# Nanobody designs against a Lentibacter AsnC family regulator

The target is an AsnC family transcriptional regulator from Lentibacter, possibly a single domain of it.

Target sequence: MSDCVFVQLRCKPGTTYKVAEALLLKELHSELYSTSGEWDLLLKVYVPKGEDVGKFVNERLLDVVGIERSLTTLTFKAF

Starting nanobody, numbered sequentially along its chain: DVQLQASGGGSVQAGGSLRLSCVASQNLSINTVMGWYRQVPGSQRERVALIERETKDYAGSVEGRFTISRDNAKNSIYLQMNNLKPEDSAVYYCRARGASAYWGQGTQVTVSS

Co-folded model of the target and the binder:
Amino acid sequence: MSDCVFVQLRCKPGTTYKVAEALLLKELHSELYSTSGEWDLLLKVYVPKGEDVGKFVNERLLDVVGIERSLTTLTFKAF
Amino acid sequence: DVQLQASGGGSVQAGGSLRLSCVASQNLSINTVMGWYRQVPGSQRERVALIERETKDYAGSVEGRFTISRDNAKNSIYLQMNNLKPEDSAVYYCRARGASAYWGQGTQVTVSS
Repeated sequence: MSDCVFVQLRCKPGTTYKVAEALLLKELHSELYSTSGEWDLLLKVYVPKGEDVGKFVNERLLDVVGIERSLTTLTFKAF
Repeated sequence: DVQLQASGGGSVQAGGSLRLSCVASQNLSINTVMGWYRQVPGSQRERVALIERETKDYAGSVEGRFTISRDNAKNSIYLQMNNLKPEDSAVYYCRARGASAYWGQGTQVTVSS
């Protein structure tokens, strides 16, 4: 069973939609949303069982131009 | 978890058309990324087309010839393949990104010259 995590991204001003476009091809997110507040994008991510969460996420964000910060939130239980 | 059933493959002469279908066993959010992939024996599975809500993306080799579409009422995605070439021969798979059970079953497409 894949583990579900959430990734929030802060993008350089004016780049959010280009970042979203690039992310589609990275095989990272199942769902993607633009958000208000400190973060610009929220990704729902299923990490394959046995994979290192940090490596899986970071490898797929590494070459996306426009990302300033990322925060990965691990989950334990869905209600 | 989610079962995906691909169908619509077959044999066709070059220049012909086929329409592939993929039905999910459960309703998926329109926001869930879905797509088509293909594989020739001995090679890695390659991306053909993706759909995310209304946004569509195509591999360069099929752009202009293939069209992905989604029918949420039928919980299905489709791949309309026009002007088929022998290079398009492969097993085609559909995929929904998410839990590990989201892979579609393959359907064989064979294009003869």

Every structure and binding outcome here is computed, and none is measured.

## T to K at position 32, R to N at position 97

Q: What happens when CDR1 gains K32 and CDR3 trades R97 for N?

A: Predicted affinity is much lower, with no reliable binding pose. T32 only grazes the target, but R97 forms a salt bridge with target E27 and hydrogen bonds to the backbone of target L24 and H29. Losing that anchor is the likely cause, though neither change is isolated.

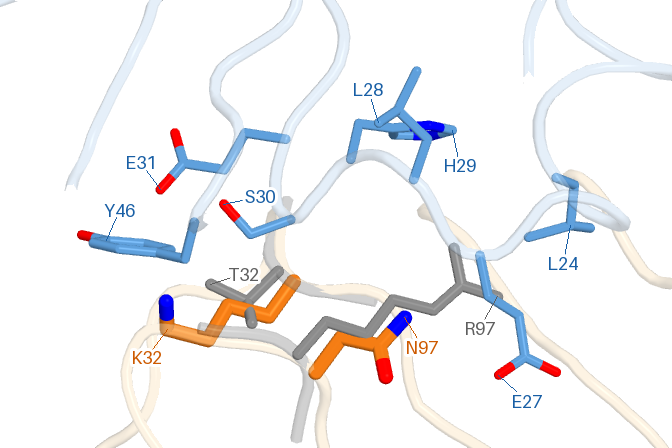
R to N at position 97 and T to K at position 32 near target L24, E27, H29 and E31, with old side chains gray, new ones orange and target residues blue. In every panel, a dashed line is a polar contact in that particular model; only those that persist from model to model count as bonds in the text.

## S to G at position 100

Q: Does trimming S100 to G in CDR3 matter?

A: It is predicted to be tolerated, without gain. Neither residue holds a steady target contact, although neighbouring A99 now meets target Y46. The starting design remains the running best.

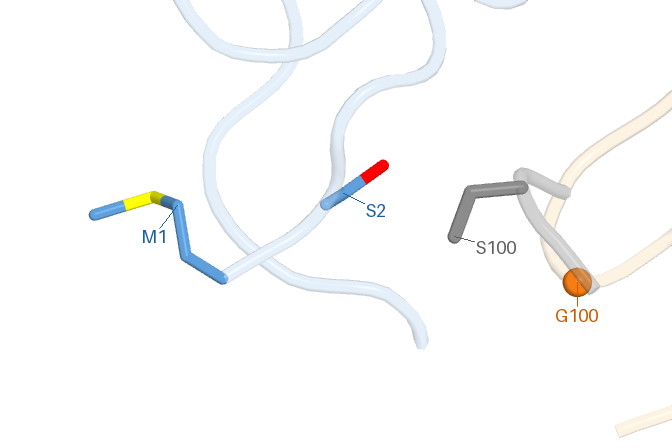
S to G at position 100, with target M1 and S2.

## L to S at position 50

Q: How does a small, polar S fare in place of CDR2's L50?

A: It is expected to hurt badly, and the pose becomes uncertain. L50 rests against target L24, a hydrophobic pairing that serine probably cannot sustain.

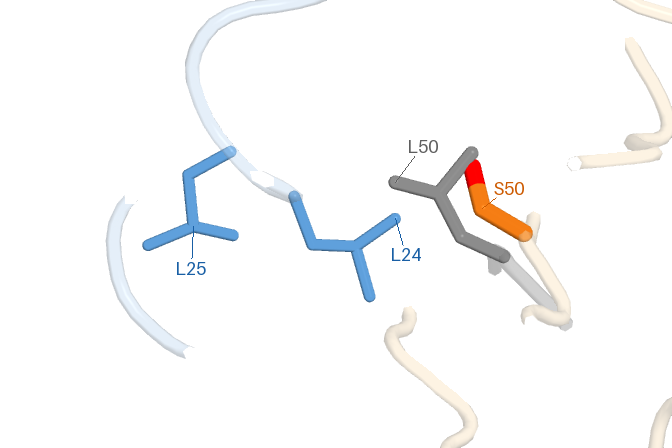
L to S at position 50, with target L24 and L25.

## T to E at position 32

Q: What does an acidic E32 do in CDR1?

A: Predicted affinity is about the same. T32 brushes target S30 and E31, while E32 settles against S30 with no evident benefit. The change is not kept.

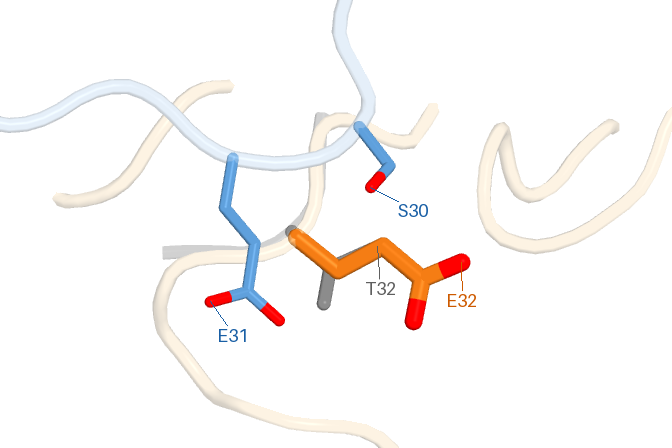
T to E at position 32, with target S30 and E31.

## D to R at position 57

Q: What follows from reversing a CDR2 charge with R57?

A: Predicted binding hardly moves. D57 touches target L25, whereas R57 reaches target E21 and L24, and framework R47 gains a salt bridge to target E27. New contacts need not add up to an advantage, and D57 stays.

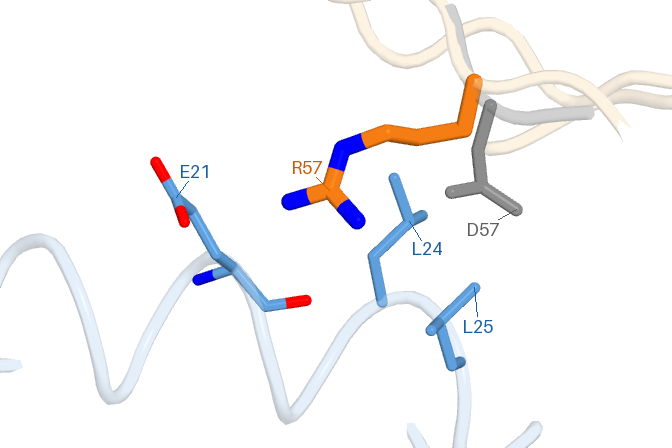
D to R at position 57, with target E21, L24 and L25.

## R to N at position 95

Q: And if CDR3's R95 becomes N?

A: This design is a poorer predicted binder. Neither residue contacts the target steadily, so direct contacts do not explain it. The pose shifts, suggesting an indirect role for R95.

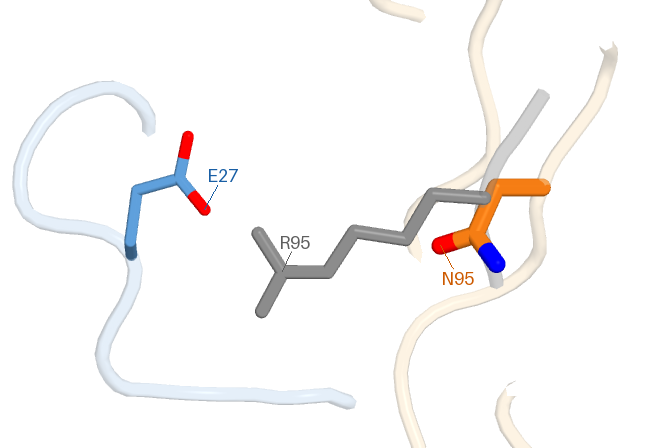
R to N at position 95, with target E27.

## E to N at position 52, A to E at position 99

Q: How do N52 in CDR2 and E99 in CDR3 fare together?

A: Predicted affinity is higher, making this the running best. E52 touches target L24 and hydrogen bonds to H29, while N52 only skims them. E99, unlike A99, lies against target S2 and Y46. Binder N31 also gains a backbone hydrogen bond with target L32, and binder T55 meets target E21. This design alone cannot divide the credit.

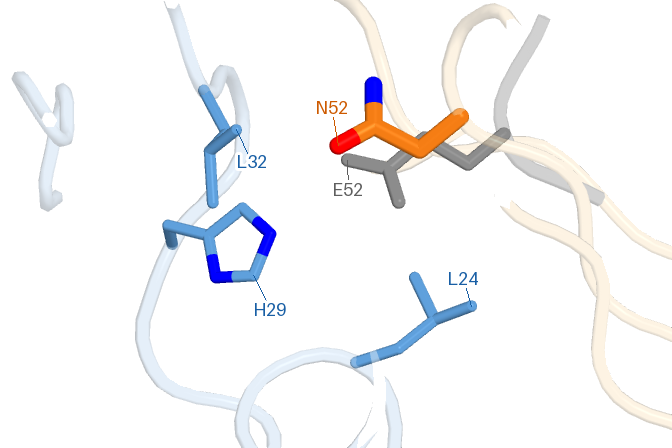
E to N at position 52, with target L24, H29 and L32.

## T to R at position 32

Q: What does a long, basic R32 do in CDR1?

A: It is predicted to be advantageous and joins the running best. Where T32 makes only glancing contact, R32 lies along target E31 and forms a salt bridge, plausibly the source of the gain. Binder N52 now hydrogen bonds to target H29, though E99 leaves target S2.

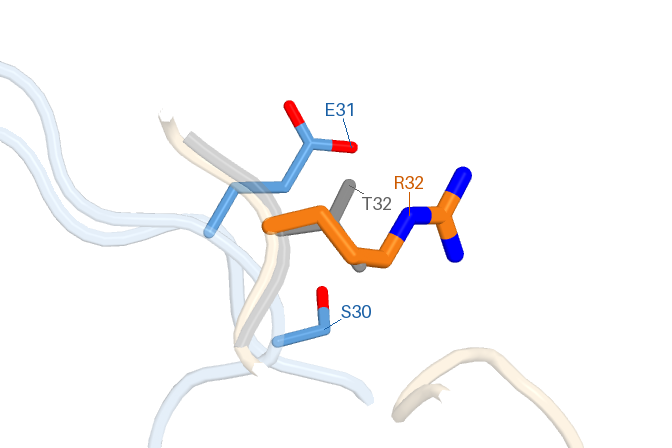
T to R at position 32, with target S30 and E31.

## E to A at position 99

Q: What if CDR3's E99 returns to A?

A: The reversal is predicted to be severely damaging. Alanine still touches target Y46, but binder N31 loses its hold on target L32, backbone hydrogen bond included. E99 therefore matters in this design, perhaps by steadying the overall fit.

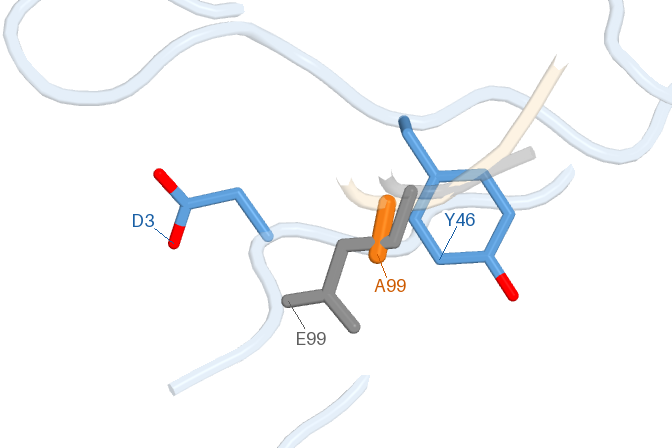
E to A at position 99, with target D3 and Y46.

## N to L at position 31, E to D at position 54

Q: What comes of pairing L31 in CDR1 with D54 in CDR2?

A: This is a far poorer predicted binder, with no dependable pose. In the running best, N31 sits against target L32 and Y33 and bonds to the L32 backbone, while E54 grazes target Y17. Either change could be responsible.

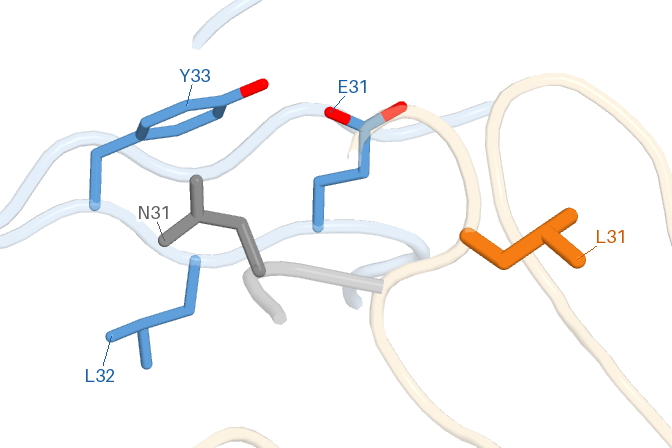
N to L at position 31, laid onto the earlier design's pose, with target E31, L32 and Y33.

## D to K at position 57

Q: How does K compare with D at CDR2 position 57?

A: The change is predicted to be neutral and is not kept. K57 retains the contact with target L25 and adds E21 and L24. As with arginine, this position seems indifferent to the sign of the charge.

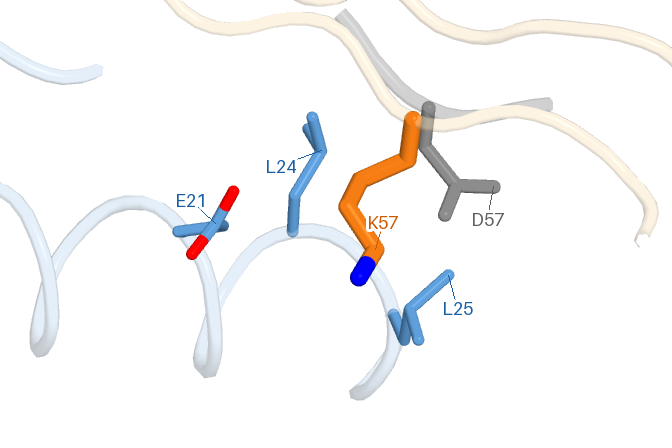
D to K at position 57, with target E21, L24 and L25.

## N to D at position 52

Q: Does exchanging the amide of N52 for an acid matter in CDR2?

A: Predicted affinity is much lower. The hydrogen bond to target H29 disappears, D52 only brushes target L24, and binder N31 lets go of target L32. Since the longer E52 can bond to H29, both reach and charge may matter.

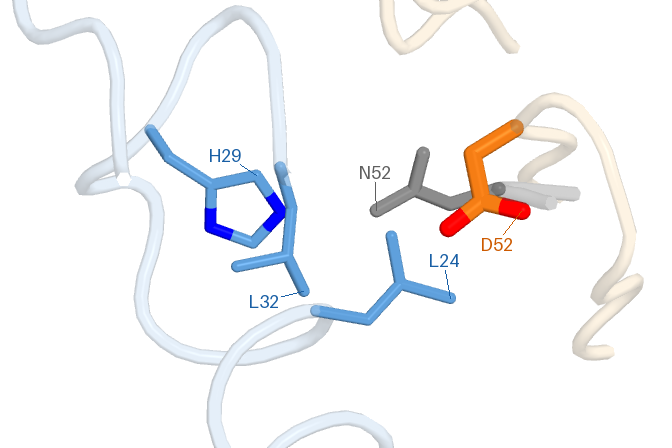
N to D at position 52, with target L24, H29 and L32.

## L to F at position 50

Q: What about a larger hydrophobic side chain, F50, in CDR2?

A: It is expected to hurt greatly. F50 keeps the contact with target L24 and adds E27, but binder R32 loses its salt bridge and N31 parts from target L32. The ring may displace the binder. Taken with serine, this suggests a need for leucine's size and shape.

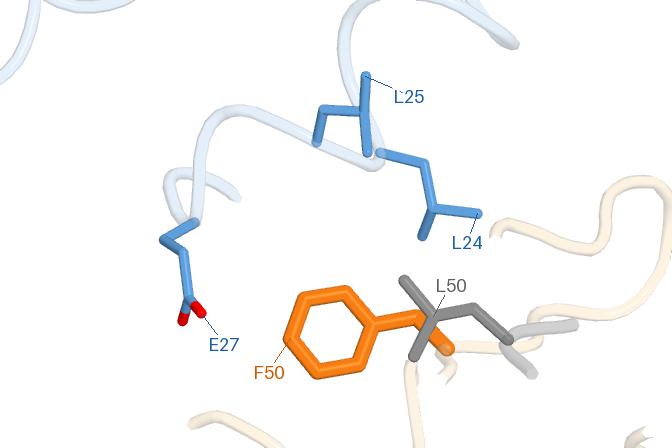
L to F at position 50, with target L24, L25 and E27.

## T to V at position 55

Q: What does replacing the hydroxyl of CDR2's T55 with a methyl, giving V, do?

A: It yields a better predicted binder, which becomes the running best. T55 touches target E21, while V55 also nestles against Y17 and A20. A nonpolar side chain of similar shape probably suits this partly hydrophobic helix face.

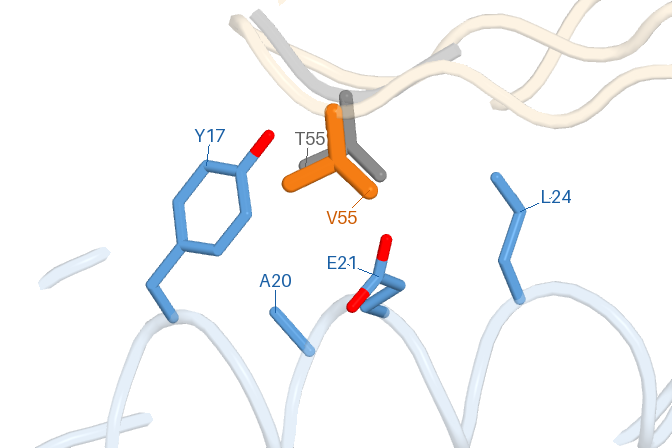
T to V at position 55, with target Y17, A20, E21 and L24.

## V to I at position 33, D to N at position 57

Q: How do I33 in CDR1 and N57 in CDR2 fare together?

A: The pair is predicted to be very damaging. Like V33, I33 touches target L24 and H29 and bonds to the S30 backbone, and it now also presses on S30. N57 still meets target L25. However, binder N52 loses its bond to target H29, and binder R53 leaves target L32. Crowding by isoleucine is plausible, since position 57 tolerates other changes, but unproven.

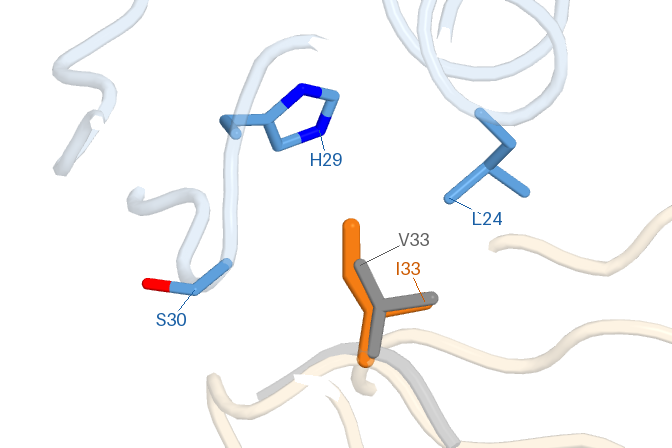
V to I at position 33, with target L24, H29 and S30.

## E to D at position 54

Q: What happens when CDR2's E54 alone is shortened to D?

A: Predicted affinity is far lower. E54 now rests on target Y17, which D54 apparently cannot reach. Binder N31 loses its backbone bond, and binder R47 and R53 leave target L25 and L32, respectively. This change may also account for the loss when it accompanies L31.

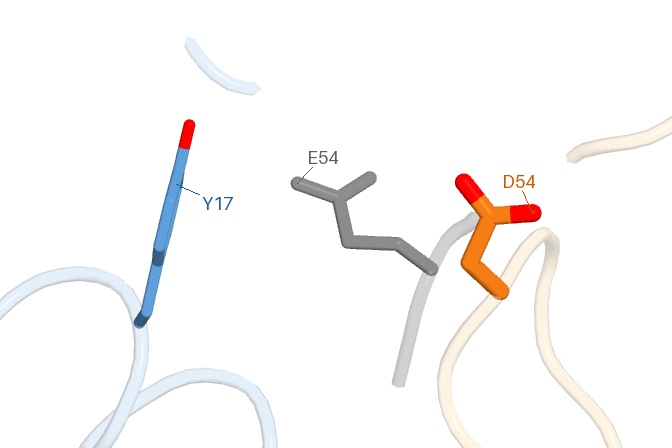
E to D at position 54, with target Y17.

## K to I at position 56, E to A at position 99

Q: What is the effect of I56 in CDR2 combined with A99 in CDR3?

A: The combination is expected to hurt. Both K56 and I56 merely skim the target, and A99 still meets target Y46. Binder E54 gains a backbone hydrogen bond to target Y17, but binder R32, V33 and R53 lose contact with target E31, H29 and L32, respectively. The earlier reversal points to A99, while the effect of I56 stays unresolved.

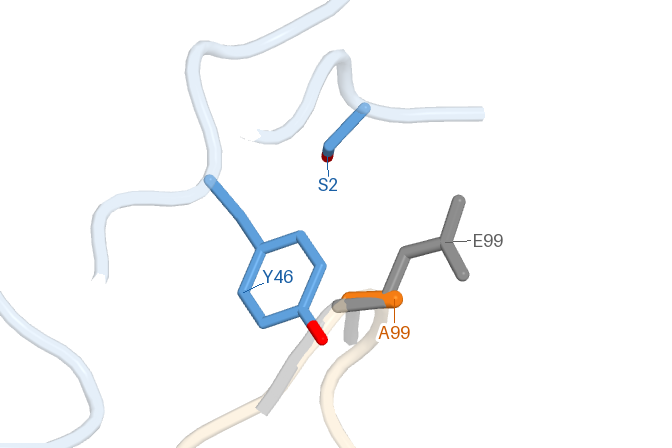
E to A at position 99, with target S2 and Y46.

## What the target wants from a binder

The best design carries T to R at position 32, E to N at position 52, T to V at position 55 and A to E at position 99. Its predicted affinity is much higher than the start's, and its interface is confidently modelled.

Final sequence: DVQLQASGGGSVQAGGSLRLSCVASQNLSINRVMGWYRQVPGSQRERVALINREVKDYAGSVEGRFTISRDNAKNSIYLQMNNLKPEDSAVYYCRARGESAYWGQGTQVTVSS

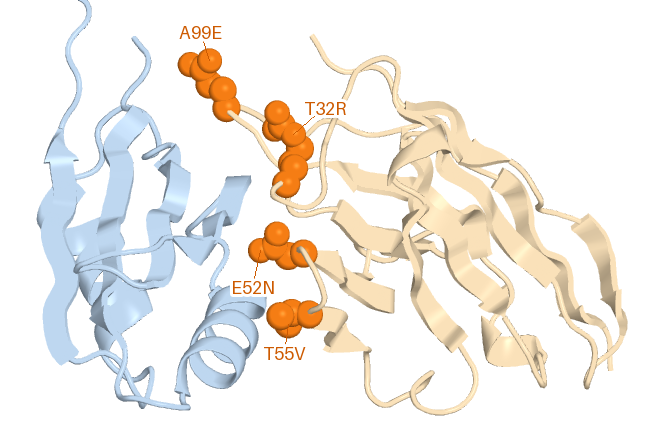
The whole final complex, with the target pale blue, the binder pale orange and side chains that differ from the start as orange spheres.

Against the target helix, the predictions favor modest hydrophobic side chains: binder V33 and L50 on L24, and V55 on Y17, A20 and E21. They favor arginines facing the target's acids, with binder R32 on E31, and R95 and R97 on E27. Binder N31 and V33 supply backbone hydrogen bonds to the target strand, N52 bonds to target H29, and long glutamates at 54 and 99 meet target Y17 and Y46.

Binder positions 57 and 100 appear permissive. The predictions argue against S or F at 50, D at 52 or 54, N at 95 and A at 99. Changes at 31, 33 and 97 deserve caution, although each is tested only alongside another.